The target was the TubC N-terminal docking domain-containing protein from Comamonadaceae.

Target sequence: MSAEAILADLLAHGIEPEVTEDGAHLTVPAGVLTPDQRVAIRDNKAALILCIQESARTTAELLDAAMRACDHHNDSPQAREEMRRQCLEIPPFQRADLANHFKSQYPSRNHKP

Starting minibinder sequence: MPNAFMLQVAEGMSEEAIPELIPILRRALEKLRREVSSPYQEELVRIARSLLDEAERTEDLRERKRLVLRAARVLREARRAGRPWEEF

This is the structural model for those sequences.
Amino acid sequence: MSAEAILADLLAHGIEPEVTEDGAHLTVPAGVLTPDQRVAIRDNKAALILCIQESARTTAELLDAAMRACDHHNDSPQAREEMRRQCLEIPPFQRADLANHFKSQYPSRNHKP
Amino acid sequence: MPNAFMLQVAEGMSEEAIPELIPILRRALEKLRREVSSPYQEELVRIARSLLDEAERTEDLRERKRLVLRAARVLREARRAGRPWEEF
Repeated sequence: MSAEAILADLLAHGIEPEVTEDGAHLTVPAGVLTPDQRVAIRDNKAALILCIQESARTTAELLDAAMRACDHHNDSPQAREEMRRQCLEIPPFQRADLANHFKSQYPSRNHKP
Repeated sequence: MPNAFMLQVAEGMSEEAIPELIPILRRALEKLRREVSSPYQEELVRIARSLLDEAERTEDLRERKRLVLRAARVLREARRAGRPWEEF
């Protein structure tokens, strides 16, 4: 089972793993893991840490890019809230591509020296 | 909470985009406030709320991001303080 599949399974069961601040370990609430889930985490620890960190990074990229698009259009507070909600509902694997799409349509303009 | 990595998301967001996390953090804070069971957790919730209120009043972008990151960190601690955790 891939790290992405393991993470999706944990989240579907309401189990939210966290990476420690040093980036080296995972924590989960005590007493919620099945034996099979416990083995899966131990056997895939490094890949799960990377998967969680990548998901956080792409989510930040997407929110940043989407809000710049809202700024460009002077969107209402309600439209901005809807954009935030929709961005967080997109599967994590798709977030980087969508972020790049927003960046291409609403590029930051750099003034040449 | 469906945003298990919200602190990491906040760390990765630009200073200009950080205000968009404030409503998200307020919703998470309010949900936790209804679930807290100890005076320690209640105090952490009050601190996180105060940091978000101050962040909304802060015009300096770098300082605002610092306040939002602190609020996210305090919220994470309040959520974790309610139960034991395992480490791998």

All structures and binding changes described here were predicted by computation, not observed in experiments.

## Mutant 1: M13N

With M13N, the binder was predicted to bind far less avidly than the starting design, which remained the template, the best design so far. Binder Met13, in a loop, had rested against target Ala60 and Leu63; the mutant could not be placed reliably on the target. A short, polar amide probably made a poor cover for this nonpolar patch.

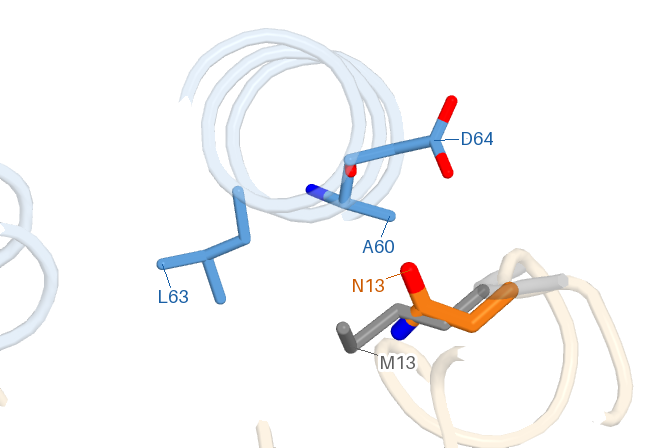
M13N near target Ala60, Leu63 and Asp64, with the old side chain gray, the new one orange and target residues blue, as in all close-ups. The close-ups each come from a single predicted structure, whose polar contacts are dashed; the text follows the consensus of the predictions, so the two can differ.

## Mutant 2: L21I

L21I was predicted to be neutral for binding relative to the template, and was not kept. Leucine and isoleucine at this position in binder helix 2 both only grazed target Leu63, so moving the branch of the side chain apparently mattered little. Binder Pro23 gained contact with target Arg84, without evident benefit.

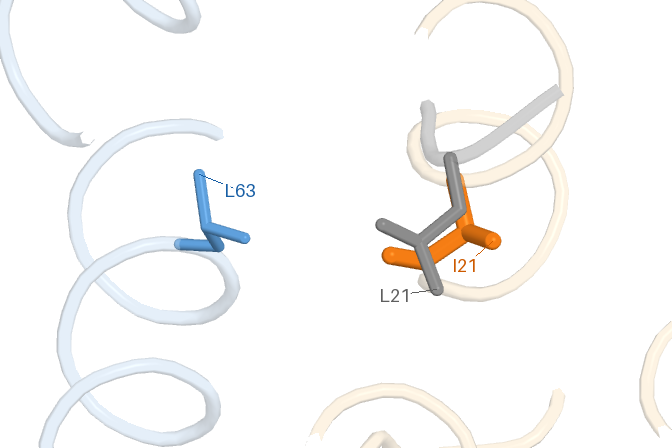
L21I beside target Leu63.

## Mutant 3: A4S+V9A

What A4S+V9A did, basically, was reduce predicted binding, so the template stood. In binder helix 1, Ala4 had leaned on target Glu16, which serine hardly reached. Ala9 still met target Ala56, Thr59 and Ala60, but offered less nonpolar surface than valine. Binder Phe5 found additional partners, while the Ser14 backbone lost its hydrogen bond to target Asp64 and binder Trp85 left target Glu18. Either replacement could have caused the decline.

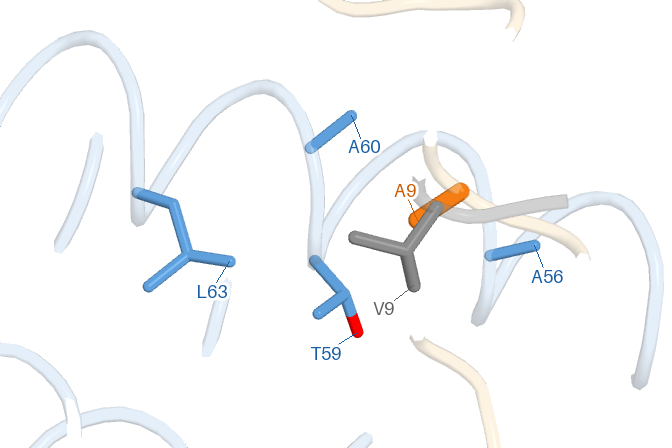
V9A among target Ala56, Thr59, Ala60 and Leu63.

## Mutant 4: R79N+R80N

With R79N+R80N, the binder was expected to bind much more weakly, and the pair was dropped. Both arginines, in binder helix 4, had formed salt bridges with target Glu18, and binder Arg80 had also hydrogen-bonded to target Thr27. No dependable complex emerged for the mutant. Asparagine lacks arginine's charge and reach, a plausible cause, though the share of each position was unresolved.

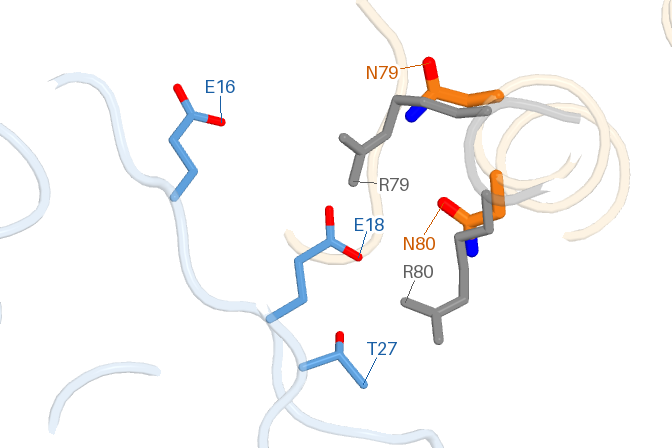
R79N+R80N with target Glu16, Glu18 and Thr27.

## Mutant 5: M13L+P84G

M13L+P84G came out as neutral for computed binding, and neither loop replacement was adopted here. Binder Leu13 kept methionine's contact with target Ala60 but not Leu63. Binder Gly84 gave up proline's packing against target Ala30 while preserving the backbone hydrogen bond to it, and binder Phe88 gained contact with target Val28. Unlike asparagine, leucine kept position 13 nonpolar, which may explain why it was tolerated.

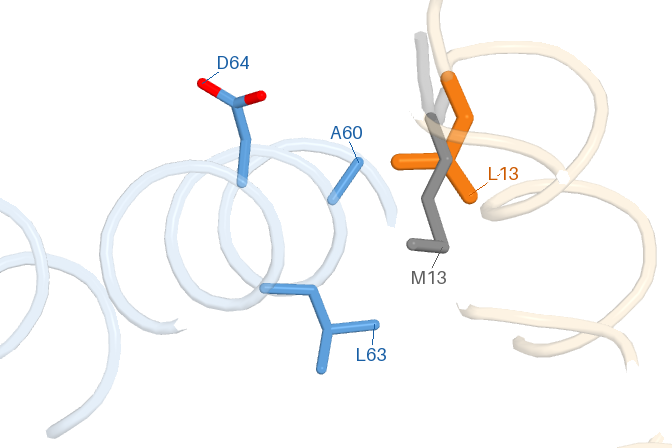
M13L near target Ala60, Leu63 and Asp64.

## Mutant 6: P2S

What P2S did was boost predicted binding, and this mutant became the template. Pro2, in the binder's N-terminal loop, had only brushed target Glu16. Ser2 settled against target Glu16 and Glu18 and hydrogen-bonded to Glu16 through its backbone. Removing proline frees a backbone NH and loosens the chain, which may have allowed the closer fit. Binder Arg76 also switched its salt bridge from target Glu18 to Glu21.

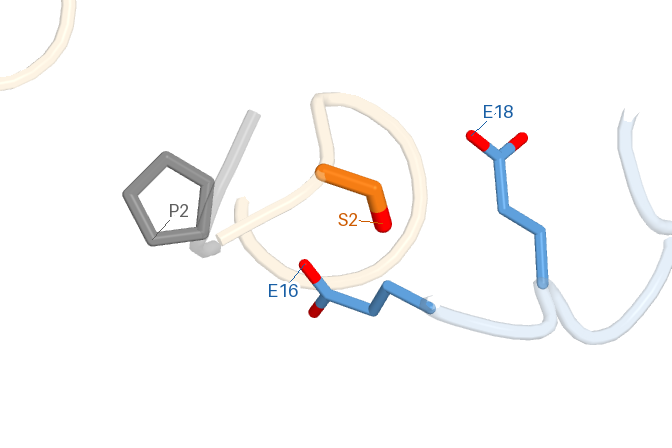
P2S with target Glu16 and Glu18, the old binder overlaid on the new pose.

## Mutant 7: M6F

With M6F, the binder was modelled as binding less avidly, and the replacement was discarded. Met6, in binder helix 1, had no consistent target partner, and phenylalanine just reached target Leu88. Binder Met1 lost its own packing on that leucine, binder Arg73 its salt bridge to target Glu21, and binder Glu86 its hydrogen bond to target Gly31. The rigid ring may have disturbed the fit while adding little itself.

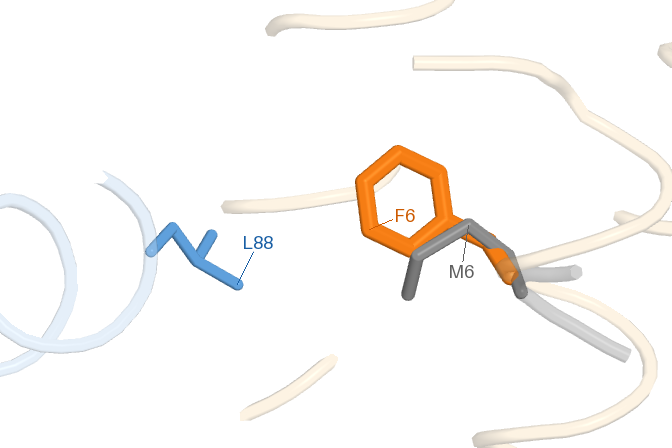
M6F beside target Leu88.

## Mutant 8: M6L+E20D

M6L+E20D was predicted to benefit binding, and both replacements entered the template. Binder Leu6, like methionine, made no lasting target contact. In binder helix 2, the shorter Asp20 retained the packing on target Met67 and the salt bridge to target Arg84, but traded target Arg80 for Arg68. An acid seemed suited to these arginine-rich surroundings. However, binder Ser14 lost a hydrogen bond to target Asp64, and the gain could not be assigned to either replacement alone.

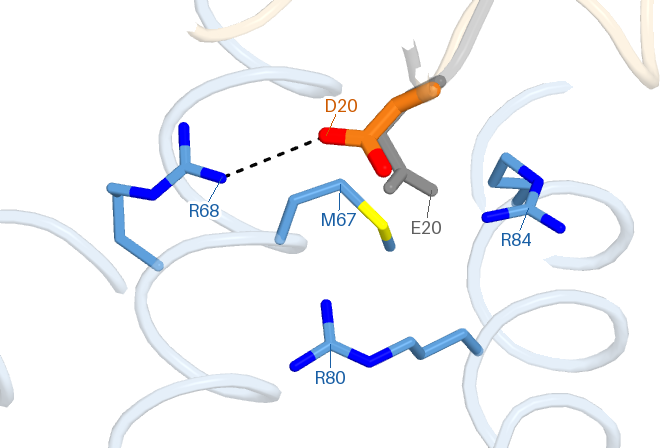
E20D among target Met67, Arg68, Arg80 and Arg84.

## Mutant 9: L21D

What L21D did was sharply reduce predicted binding, leaving the template unchanged. Binder Leu21 had made only glancing contact with target Leu63, yet the aspartate mutant had no trustworthy bound position. Since isoleucine had been tolerated, the likely problem was a charge at a site needing a hydrophobic residue, perhaps for the binder's own helix packing.

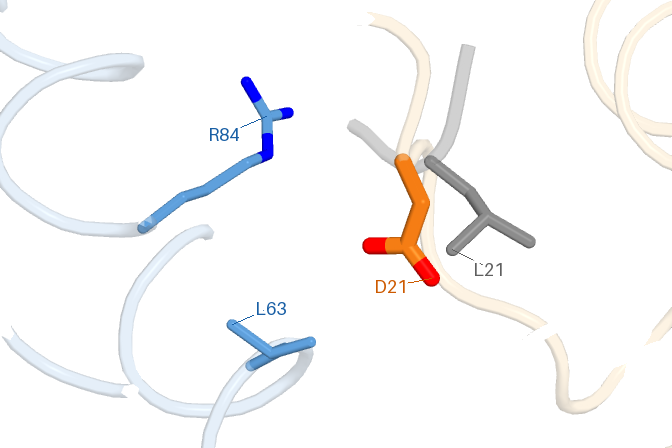
L21D near target Leu63 and Arg84.

## Mutant 10: E86S

With E86S, the binder was expected to hold the target less tightly, so glutamate stayed. In the binder's C-terminal strand, Glu86 had formed a salt bridge with target Arg38, lain against target Ala30 and hydrogen-bonded to the backbone of target Gly31. Serine preserved only the backbone pairing with target Val28, suggesting that the long, acidic side chain contributed beyond the strand pairing itself.

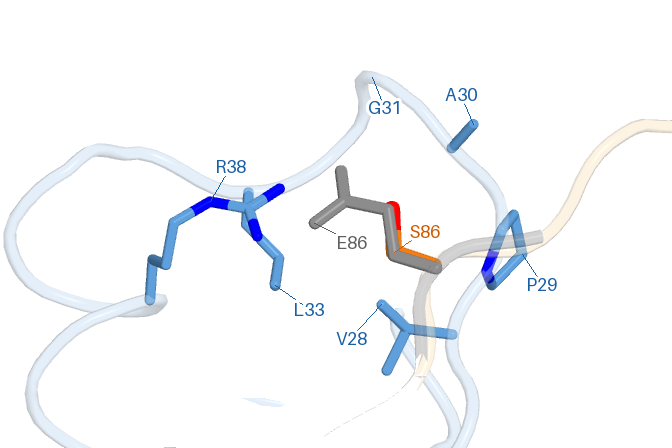
E86S with target Val28, Pro29, Ala30, Gly31, Leu33 and Arg38.

## Mutant 11: E11Q+P84G

E11Q+P84G was computed to be beneficial for binding, and the pair was carried forward. Glu11, in binder helix 1, had no regular target contact, whereas Gln11 lightly touched target Glu21. Binder Gly84 again kept only the backbone bond to target Ala30. Binder Ser2 added a hydrogen bond to target Glu16, and binder Arg73 and Phe88 gained packing on target Glu21 and Val28, respectively, while binder Glu86 drew away from target Ala30. Removing a negative charge near target Glu21 may have helped, but neither replacement was tested alone.

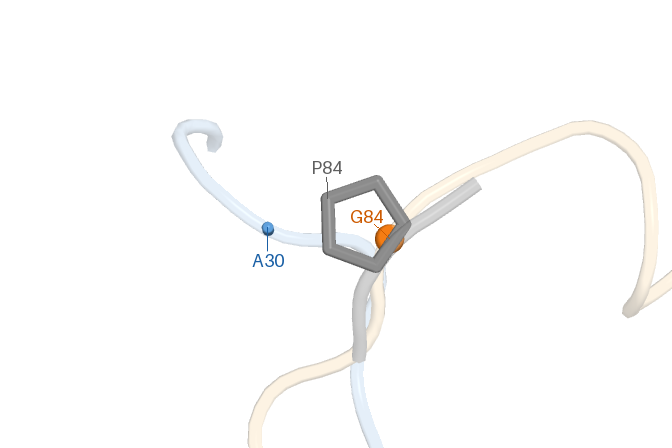
P84G beside target Ala30.

## Mutant 12: G84L

G84L basically left predicted binding as it was, and the template kept glycine. Leucine in this binder loop made the same backbone hydrogen bond to target Ala30, and binder Glu86 regained its packing there. Position 84 appeared to work mainly through its backbone, since proline, glycine and leucine all supported that bond.

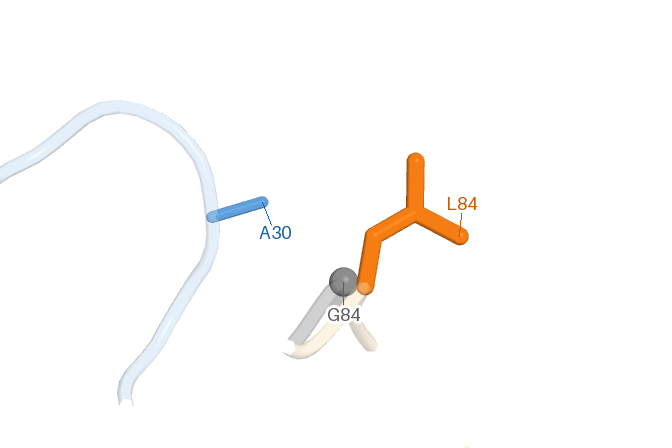
G84L next to target Ala30.

## Mutant 13: N3E

With N3E, the binder was predicted to bind more avidly, making this the new template. Neither asparagine nor glutamate at the start of binder helix 1 contacted the target steadily, and binder Arg73 lost its packing on target Glu21. The contacts did not explain the gain. Glutamate can stabilize a helix's N-terminal end, but that remained conjecture here.

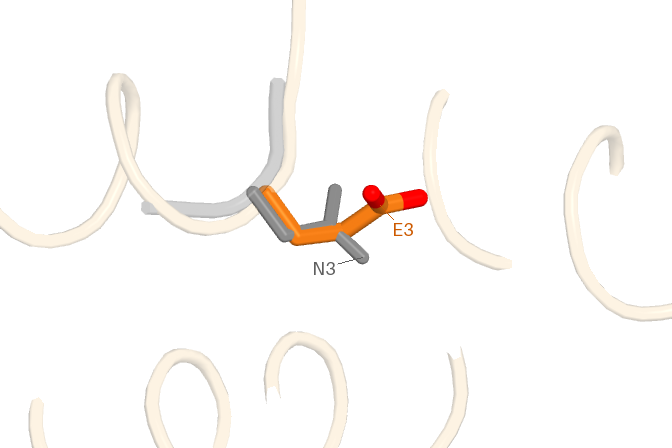
N3E, with no target residue near enough to be drawn.

## Mutant 14: V9Y+R80T

V9Y+R80T was predicted to be highly detrimental to binding and was not retained. Binder Val9 had nestled against target Ala56, Thr59 and Ala60, while binder Arg80 had engaged target Glu18 and Thr27. The mutant yielded no credible binding arrangement. Tyrosine may have crowded the target helix, and threonine could not supply the salt bridge; either might have been enough.

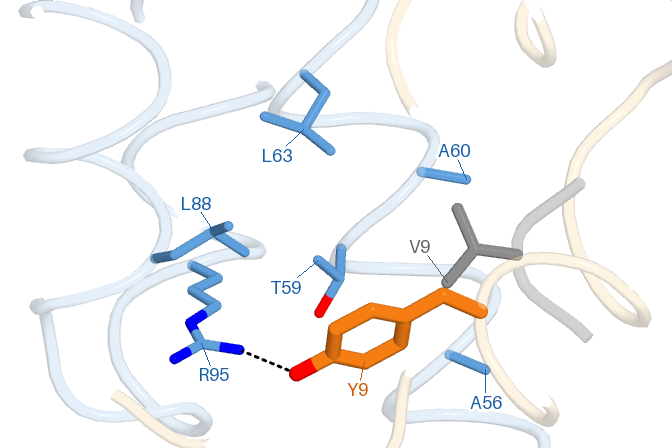
V9Y among target Ala56, Thr59, Ala60, Leu63, Leu88 and Arg95.

## Mutant 15: E87D

What E87D did was leave modelled binding about the same, so the template stood. Glu87, in the binder strand, had lain across target His25 and Thr27, whereas the shorter aspartate only skimmed target Leu26 and Thr27. That packing seemed to contribute little, at least with the charge preserved.

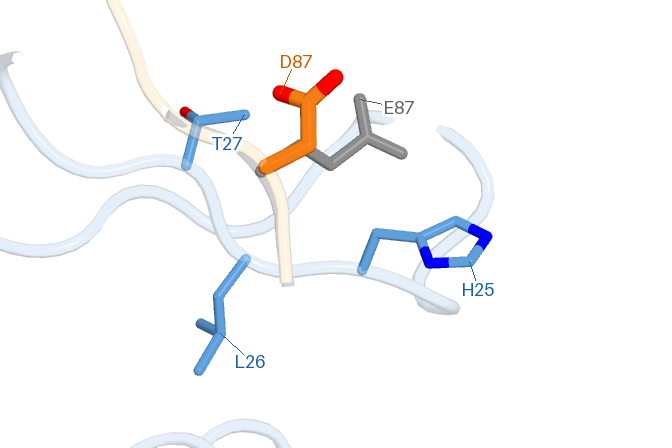
E87D with target His25, Leu26 and Thr27.

## Mutant 16: V9E

With V9E, the binder was expected to bind far less avidly, and valine stayed. The template's fit of binder Val9 against target Ala56, Thr59 and Ala60 gave way to a complex too uncertain to interpret. Burying a carboxylate against this largely nonpolar surface would probably cost hydration without supplying a compensating partner.

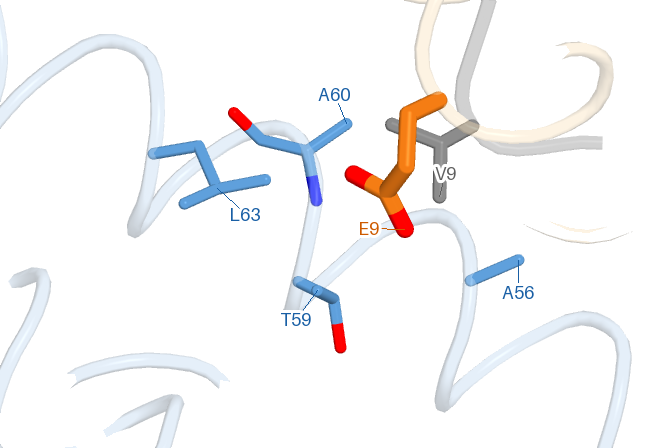
V9E near target Ala56, Thr59, Ala60 and Leu63.

## Mutant 17: V9W+W85M

Relative to the template, V9W+W85M was severely detrimental to predicted binding and was set aside. Binder Val9 had fitted against target Ala56, Thr59 and Ala60, and Trp85 in the binder strand had covered target Glu18, Thr27, Val28 and Pro29. The mutant could not be positioned with confidence. Excess bulk at position 9, loss of the broad ring at 85, or both may have been responsible.

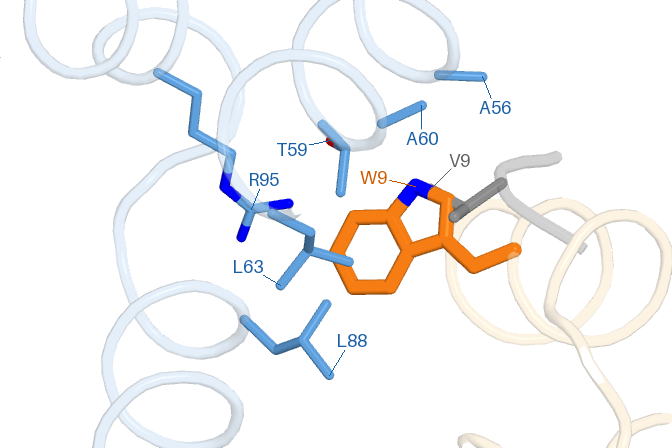
V9W among target Ala56, Thr59, Ala60, Leu63, Leu88 and Arg95.

## The resulting design and the target's preferences

The best design overall was mutant 13, carrying P2S+N3E+M6L+E11Q+E20D+P84G. It was predicted to bind far better than the starting design, with a confidently modelled interface.

Final sequence: MSEAFLLQVAQGMSEEAIPDLIPILRRALEKLRREVSSPYQEELVRIARSLLDEAERTEDLRERKRLVLRAARVLREARRAGRGWEEF

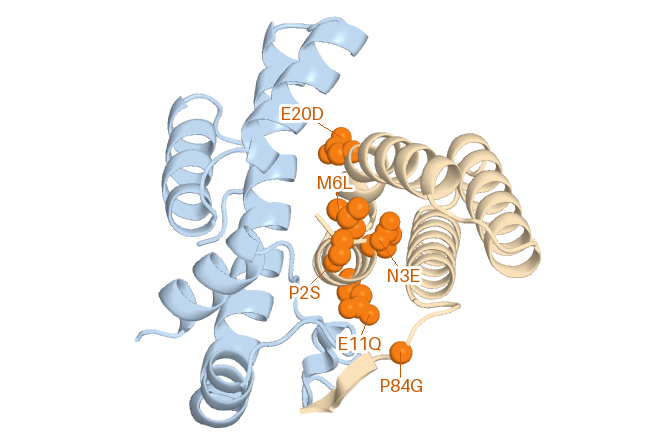
The whole final complex, with the target pale blue, the binder pale orange and side chains that differ from the start as orange spheres.

The predictions favored a compact hydrophobic side chain at binder position 9, facing target Ala56, Thr59 and Ala60, and nonpolar residues at binder positions 13 and 21. They also favored serine over proline at position 2, beside target Glu16.

At the binder's other end, the favored design paired the backbones of positions 84, 86 and 88 with target Ala30, Val28 and Leu26. Glutamate was preferred at 86, opposite target Arg38, while 84 and 87 tolerated the replacements tried. Binder Trp85 and Phe88 supplied broad aromatic packing, the latter reaching target Leu33, Ile41 and Arg42, although Trp85 was never replaced alone and Phe88 never varied.

Charges were largely complementary: binder Arg73, Arg76 and Arg80 met the acidic patch of target Glu18 and Glu21, where neutral binder Gln11 also made a hydrogen bond. The predictions argued against acids at binder positions 9 and 21, asparagine at 13, phenylalanine at 6 and serine at 86. Less certainly, because the evidence came from paired replacements, they disfavored shrinking or enlarging binder Val9 and giving up binder Arg80 or Trp85.